An isoleucine sits in a loop of bacterial ribulose-phosphate 3-epimerase, at a point reached by both helices of a 63-residue minibinder. All structures here are models, and the effects on binding are estimated from them without any experimental test.

The target sequence: MKAPCKISPSLLSADFANLESEMAQLDPSLVDYLHLDVMDGHFVPNITIGPDVVKAIASRTNIPLDVHLMIENPERYIKQFADAGAHIITVHAEAATHLQRCLQQIREFGCKAGVSLNPATPLEALHYVLEDSDLILLMTVNPGFGGQKFIPQMLQKIKDCVALIENRNIELEVDGGVKVSNIKSLYEAGARVFVSGSEIFSNPPYNDVIRRMRSVLCDR

The starting binder, our first running best: SSDLMREIYKGFKKWIKDPGIDLSIPNYRKQFEKMQKAYKKWKAQAKAKGKDPDKDDDDDDDN

Predicted structure:
């Protein structure tokens, strides 16, 4: 019995001058989350958006917000992102000295708790926090760098993560280089939540791309 | 009517200051200017539609 597939378009790839129109072009029956990439210029060499921007976006959509924190000291910001309207808050294991407590705090604020790993970080970082996790995000590129392609070794890491999860109610998300052309391989490896940015937002009509992804992934 | 882009730009400027980055570094300055360009594009589009995007401007600093 296979879990349903979920699509999480990354709004960072949308036209921010027309973001409300960009969001309105997404059929809410075709998308499960909106992915918001939060970067602080310290954990990664890029800066994007913070909690006030997340709050502004949250006020204009009913689609659940999949907030990915690529920031140092994420424990300092969990309350702010929860108050901003995040549905999922994902922290990087590499950034959270007290990872178990971070995940616990996310849930205490009423959000789904996510934990993410950079490509090189071994799955053993998750061993003692599976019971505190609602979502695992495996980066399939290094976050915060431009022009990256999917890292092929991540297919095996996805399979190994499925084995680690066993029958727990944990969603397995991937982010980085997800395209119509490779998404079936990711699904077959065991990924079930797919973050995609430029593949969608550089190829209008956006819903046609999402339908093609679903046809490849979850066509029943 | 909501001014989503105005809220985004205001929130982005706050985020730039805390946790904070060094805007003298060219890559971070470029990223700041990219958001600033999006805001100016939105303002130009609003004016072309007969709206006044400056009507609700607070003490806005264009750093």
């Amino acid at each position: 019995m296979k879990a349903p597939c979920k699509i999480s378009p990354s709004l960072l790839s949308a036209d921010f001058a027309n973001l409300e129109s960009e969001m309105a072009q997404l059929d809410p029956s075709l998308v499960d989350y909106l992915h918001l990439d939060v970067m602080d210029g310290h954990f990664v060499p890029n800066i994007t958006i913070g909690p006030d921007v997340v709050k502004a976006i949250a006020s204009r959509t009913n689609i659940p917000l999949d907030v990915h924190l690529m920031i140092e000291n994420p424990e300092r910001y969990i309350k702010q992102f929860a108050d901003a309207g995040a549905h999922i808050i994902t922290v990087h294991a590499e950034a959270a000295t007290h990872l178990q407590r971070c995940l616990q705090q996310i849930r205490e604020f009423g959000c789904k708790a996510g934990v993410s790993l950079n490509p090189a970080t071994p799955l053993e970082a998750l061993h003692y926090v599976l019971e505190d996790s609602d979502l695992i995000l495996l980066m399939t590129v290094n976050p915060g760098f431009g022009g990256q392609k999917f890292i092929p070794q991540m297919l095996q890491k996805i399979k190994d993560c499925v084995a680690l999860i066993e029958n727990r109610n944990i969603e397995l998300e991937v982010d980085g280089g997800v395209k119509v052309s490779n998404i079936k391989s990711l699904y077959e490896a065991g990924a079930r939540v797919f973050v995609s940015g430029s593949e969608i937002f550089s190829n209008p009509p956006y819903n046609d791309v999402i339908r093609r992804m679903r046809s490849v992934l979850c066509d029943r | 009517s909501s001014d989503l882009m105005r809220e985004i730009y205001k929130g982005f400027k706050k985020w730039i200051k805390d946790p904070g980055i060094d805007l003298s570094i060219p890559n971070y300055r470029k990223q700041f200017e990219k958001m600033q360009k999006a805001y100016k594009k939105w303002k130009a589009q609003a004016k072309a539609k007969g709206k006044d995007p400056d009507k609700d401007d607070d003490d806005d600093d264009d750093n």

Round 1 tries F12→L, and the predicted effect is negative. In the binder's first helix, phenylalanine rests against the target's T48, whereas leucine meets I49 and V53 instead. The binder's W15 also loses touch with the target's D40 and I47, that loop isoleucine, so the ring may help seat its neighbors.

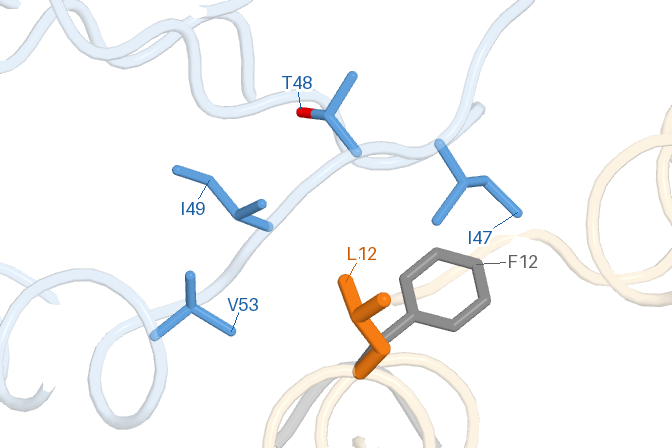
F12→L is shown with the old side chain gray, the new one orange, and target residues I47, T48, I49 and V53 blue. Throughout, dashed lines are the polar contacts of just the one model drawn; the text follows the consensus of the predictions, so the two can differ.

In round 2, N27→H + A38→D has a positive predicted effect, and both second-helix replacements enter the running best. Histidine keeps the hydrogen bond to the target's P45 backbone and adds one to N46. Alanine only grazed the target's F16 and A17, while aspartate settles against A17, though near the like-charged D15. The added contacts may outweigh that repulsion, but neither replacement can be credited alone.

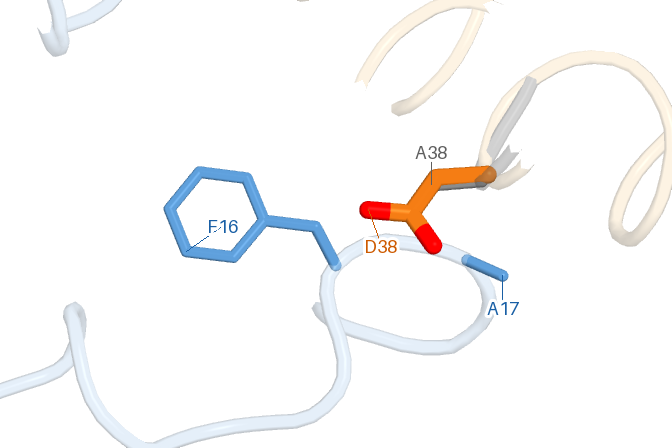
A38→D is shown beside target residues F16 and A17.

For Q31→L in round 3, the predicted effect is strongly negative. This second-helix glutamine lies against the target loop, hydrogen bonding to N46 and the backbone of I47. Leucine is similar in size but merely brushes them, which suggests that the polar amide is what counts.

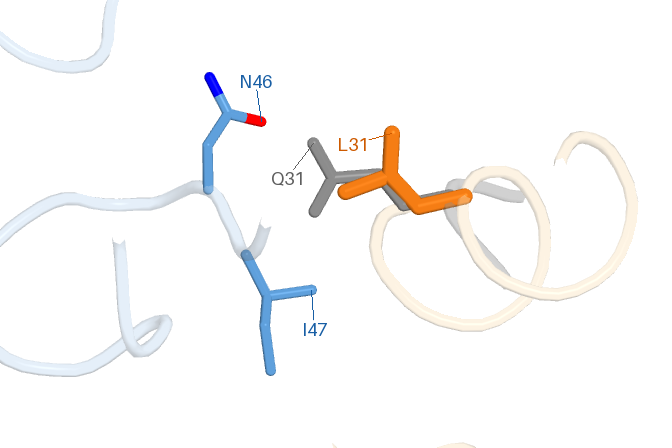
Q31→L appears with target residues N46 and I47.

Round 4 combines I16→F + K41→N, with a negative predicted effect. Binder position 16 contacts the target's I47 with either side chain. In the second helix, asparagine gives up lysine's salt bridge to the target's D15 and its contact with A17. Losing that charge and reach is a plausible cause, although the pairing leaves it unproven.

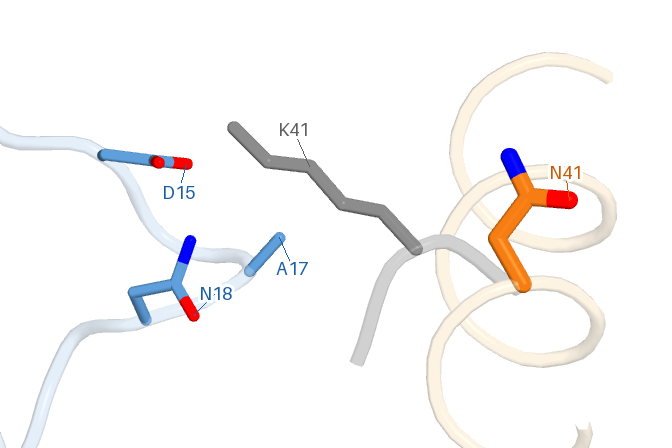
K41→N is drawn with target residues D15, A17 and N18.

Q31→R + D38→N, in round 5, is predicted to have a strongly negative effect. The binder cannot be placed reliably, so there are no new contacts to interpret. Arginine may be too long to reproduce glutamine's bonds to the target loop, but its share is not isolated.

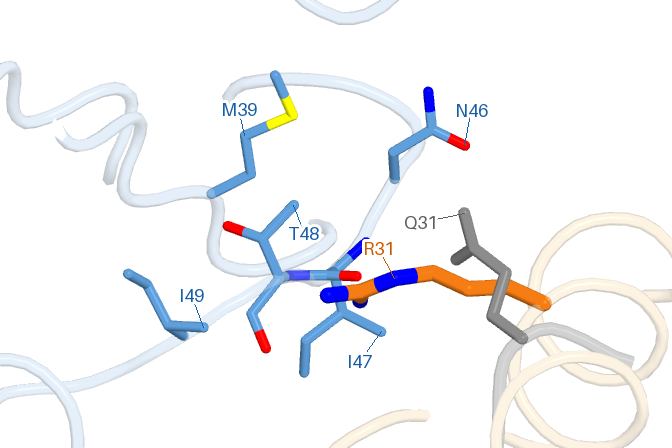
Q31→R is laid onto the earlier design's pose, among target residues M39, N46, I47, T48 and I49.

Round 6 repeats F12→L on the updated running best, and the predicted effect is again negative. Leucine once more trades the target's T48 for I49 and V53. This time the binder's I8 and M35 lose the target's F16, and the binder's I16 loses I47. The repeat supports a preference for the larger, aromatic side chain.

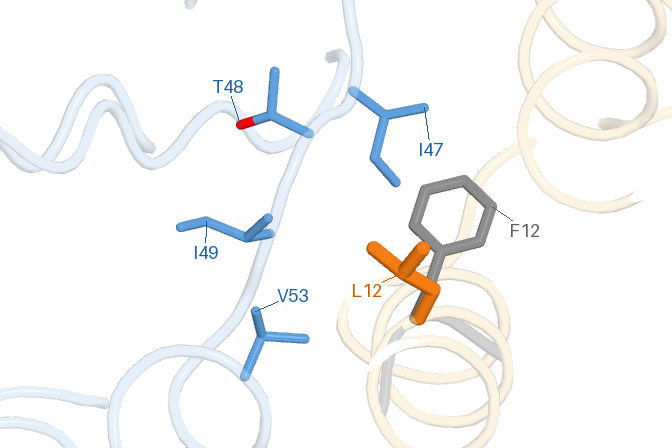
F12→L is seen with target residues I47, T48, I49 and V53.

With Y28→D, round 7 produces a large negative predicted effect. From the second helix, tyrosine covers the target's G41, P45 and N46 and hydrogen bonds to the G41 backbone. Aspartate, probably too short to span the gap, makes no lasting contact. The binder's Q31 also loses its bond to the target's I47 backbone.

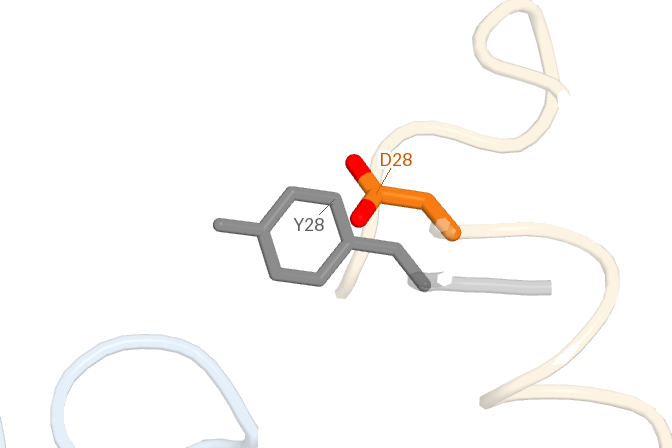
Y28→D is shown with the old binder laid onto the new pose and no target residue near enough to draw.

Round 8 tests W15→Y, whose predicted effect is strongly negative. The first-helix tryptophan nestles among the target's V38, D40, I47, I49, G50, P51, I71, Y77 and F81, with hydrogen bonds to the M39 and I49 backbones. The tyrosine variant has no dependable pose, suggesting that an aromatic ring alone is insufficient here.

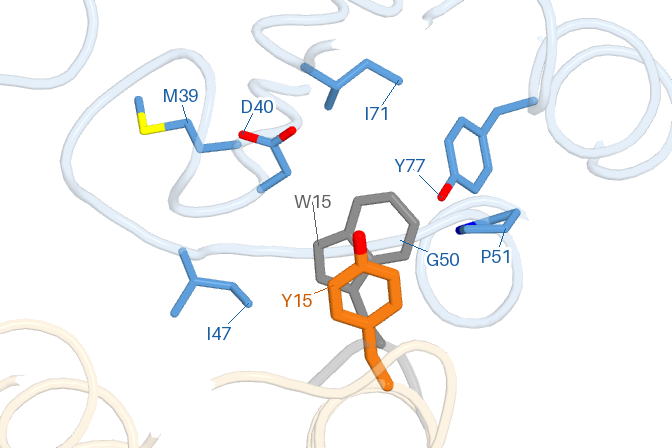
W15→Y is overlaid on the earlier design's pose with target residues M39, D40, I47, G50, P51, I71 and Y77.

In round 9, the predicted effect of I21→D + M35→W is sharply negative. I21, in the binder's connecting loop, had touched the target's G41 and I47, while M35 met the target's F16. Either added charge or added bulk could disrupt that packing, but the new pose is too uncertain to tell.

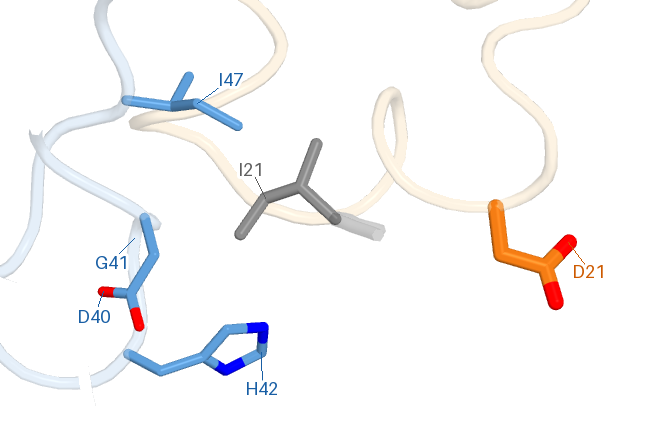
I21→D is placed on the earlier design's pose near target residues D40, G41, H42 and I47.

Round 10 brings W15→M and a strongly negative predicted effect. No trustworthy arrangement emerges. Methionine is hydrophobic, but its flexible side chain lacks tryptophan's broad face and ring NH, so the pocket probably needs more than nonpolar character.

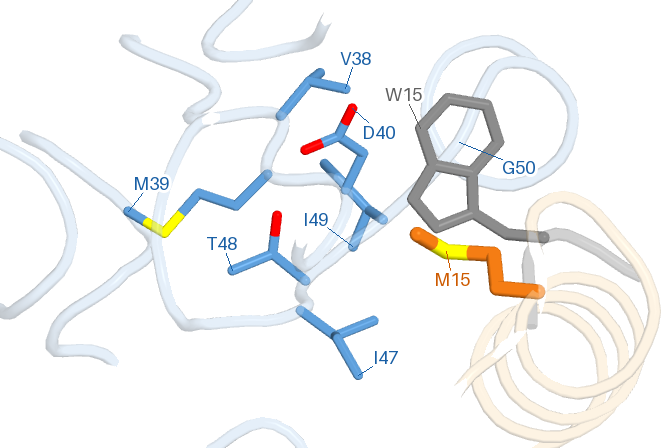
W15→M appears among target residues V38, M39, D40, I47, T48, I49 and G50.

For round 11's G11→M + K41→M, the predicted effect is large and negative. The first-helix glycine only skims the target's D52 and V53, where methionine might be crowded, and the other replacement removes the charge that pairs with the target's D15. With no reliable pose, both explanations remain guesses.

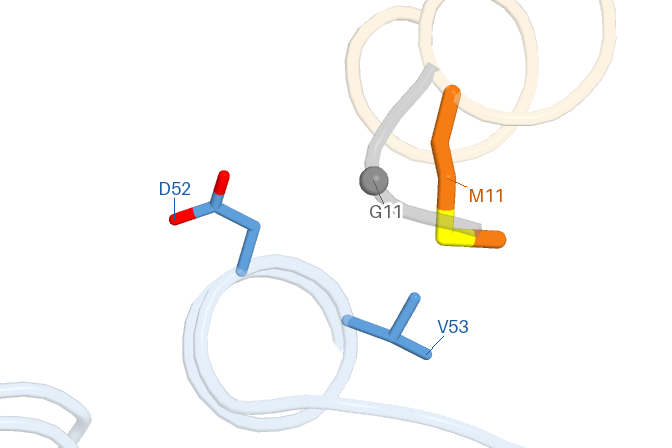
G11→M is superimposed on the earlier design's pose beside target residues D52 and V53.

Round 12 tries P19→M, and its positive predicted effect makes this the running best. At the end of the first helix, proline scarcely reached the target's D40, H42 and Y77. Methionine lies against D40, I47 and Y77, and its backbone hydrogen bonds to H42. This fuller fit apparently outweighs the loss of the binder's K14 salt bridge to D52, along with its W15 contact to I71 and I16 contact to I47.

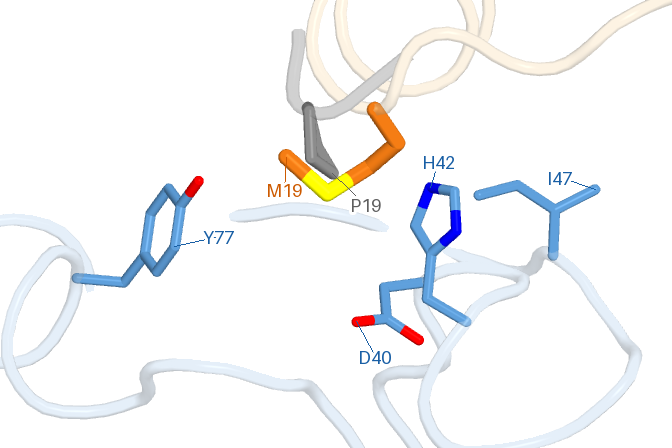
P19→M is shown with target residues D40, H42, I47 and Y77.

E7→K + Q31→H gives round 13 a negative predicted effect. In the first helix, lysine still touches the target's A56 but forfeits the salt bridge to R60, which the binder's D3 takes up. Histidine keeps a hydrogen bond to the target's N46 but lets go of I47, and the binder's H27 loses its bond to N46. Either replacement could contribute.

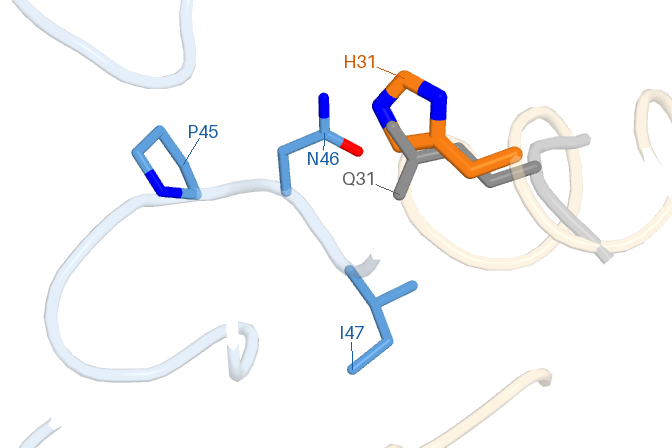
Q31→H is drawn beside target residues P45, N46 and I47.

In round 14, Q36→K has an essentially neutral predicted effect and is not carried forward. Neither side chain at this second-helix position makes sustained contact with the target, which probably explains the indifference.

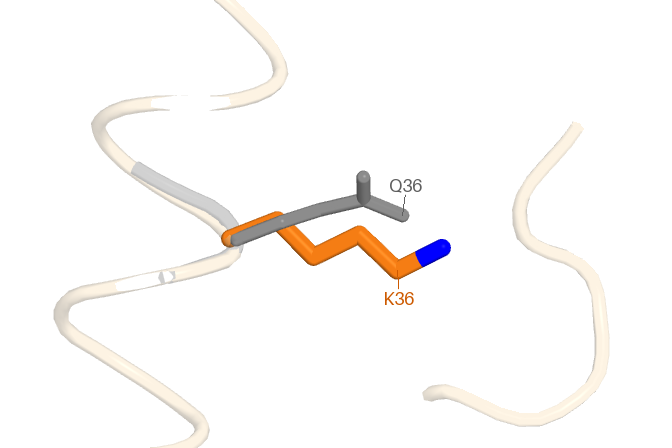
Q36→K is shown with no target residue close enough to draw.

Round 15 tests E7→M, and the predicted effect is about neutral, leaving the running best unchanged. Methionine preserves contact with the target's A56 without bridging to R60. That salt bridge therefore seems dispensable, so round 13 more likely reflects the histidine or the added positive charge.

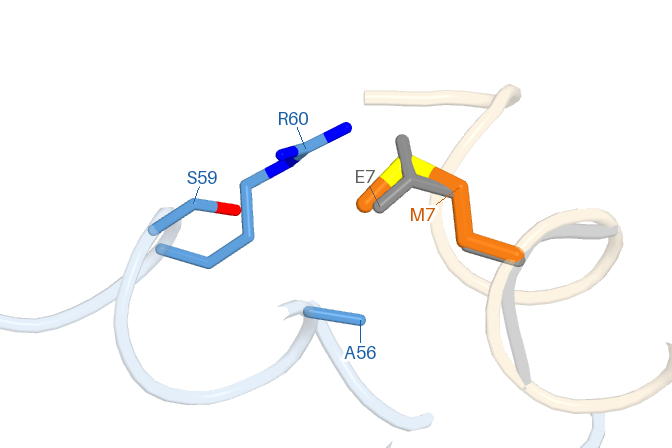
E7→M appears with target residues A56, S59 and R60.

With W15→I + W42→E in round 16, the predicted effect is strongly negative. Isoleucine reaches only the target's I47 and I49, losing the rest of tryptophan's pocket and its hydrogen bonds. Second-helix position 42 touches the target's A17 either way. The earlier single replacements make position 15 the likelier cause, without clearing position 42.

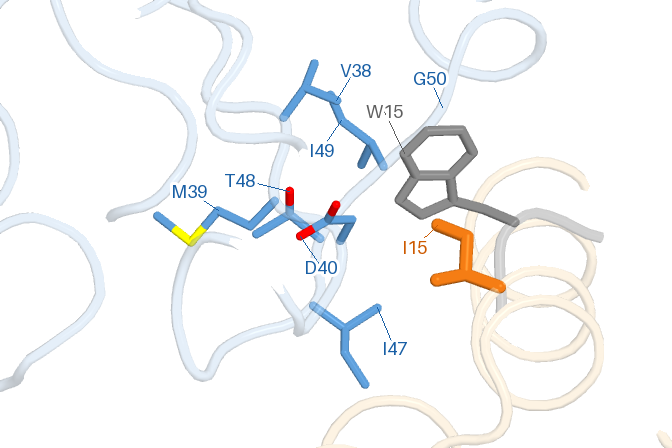
W15→I is seen among target residues V38, M39, D40, I47, T48, I49 and G50.

The best design overall comes from round 12 and carries P19→M + N27→H + A38→D. It is predicted to improve on the start, and its interface is modeled with confidence.

Its sequence: SSDLMREIYKGFKKWIKDMGIDLSIPHYRKQFEKMQKDYKKWKAQAKAKGKDPDKDDDDDDDN

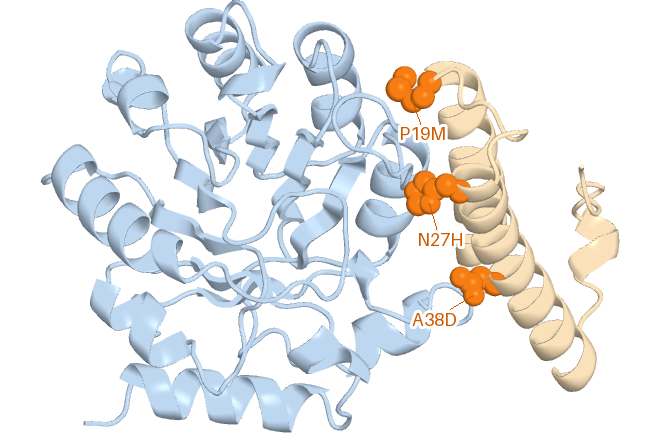
The whole final complex shows the target pale blue, the binder pale orange, and side chains that differ from the start as orange spheres.

The predictions favor a binder that fits closely around the target's stretch from V38 to P51. The clearest needs are tryptophan at binder position 15 to fill the pocket, tyrosine at 28 to cover the loop, and glutamine at 31, all of which hydrogen bond to the target's backbone. Phenylalanine is preferred to leucine at 12, and methionine to proline at 19. H27 and D38 are favored as a pair, while support for a positive K41 facing the target's D15 comes only from combined replacements.

Binder position 36 tolerates lysine and position 7 tolerates methionine, with no predicted gain. The models argue against shrinking the binder's aromatic side chains at 12, 15 and 28 or removing the amide at 31 and, less certainly, against adding bulk at 11 or 35 or a negative charge at 21.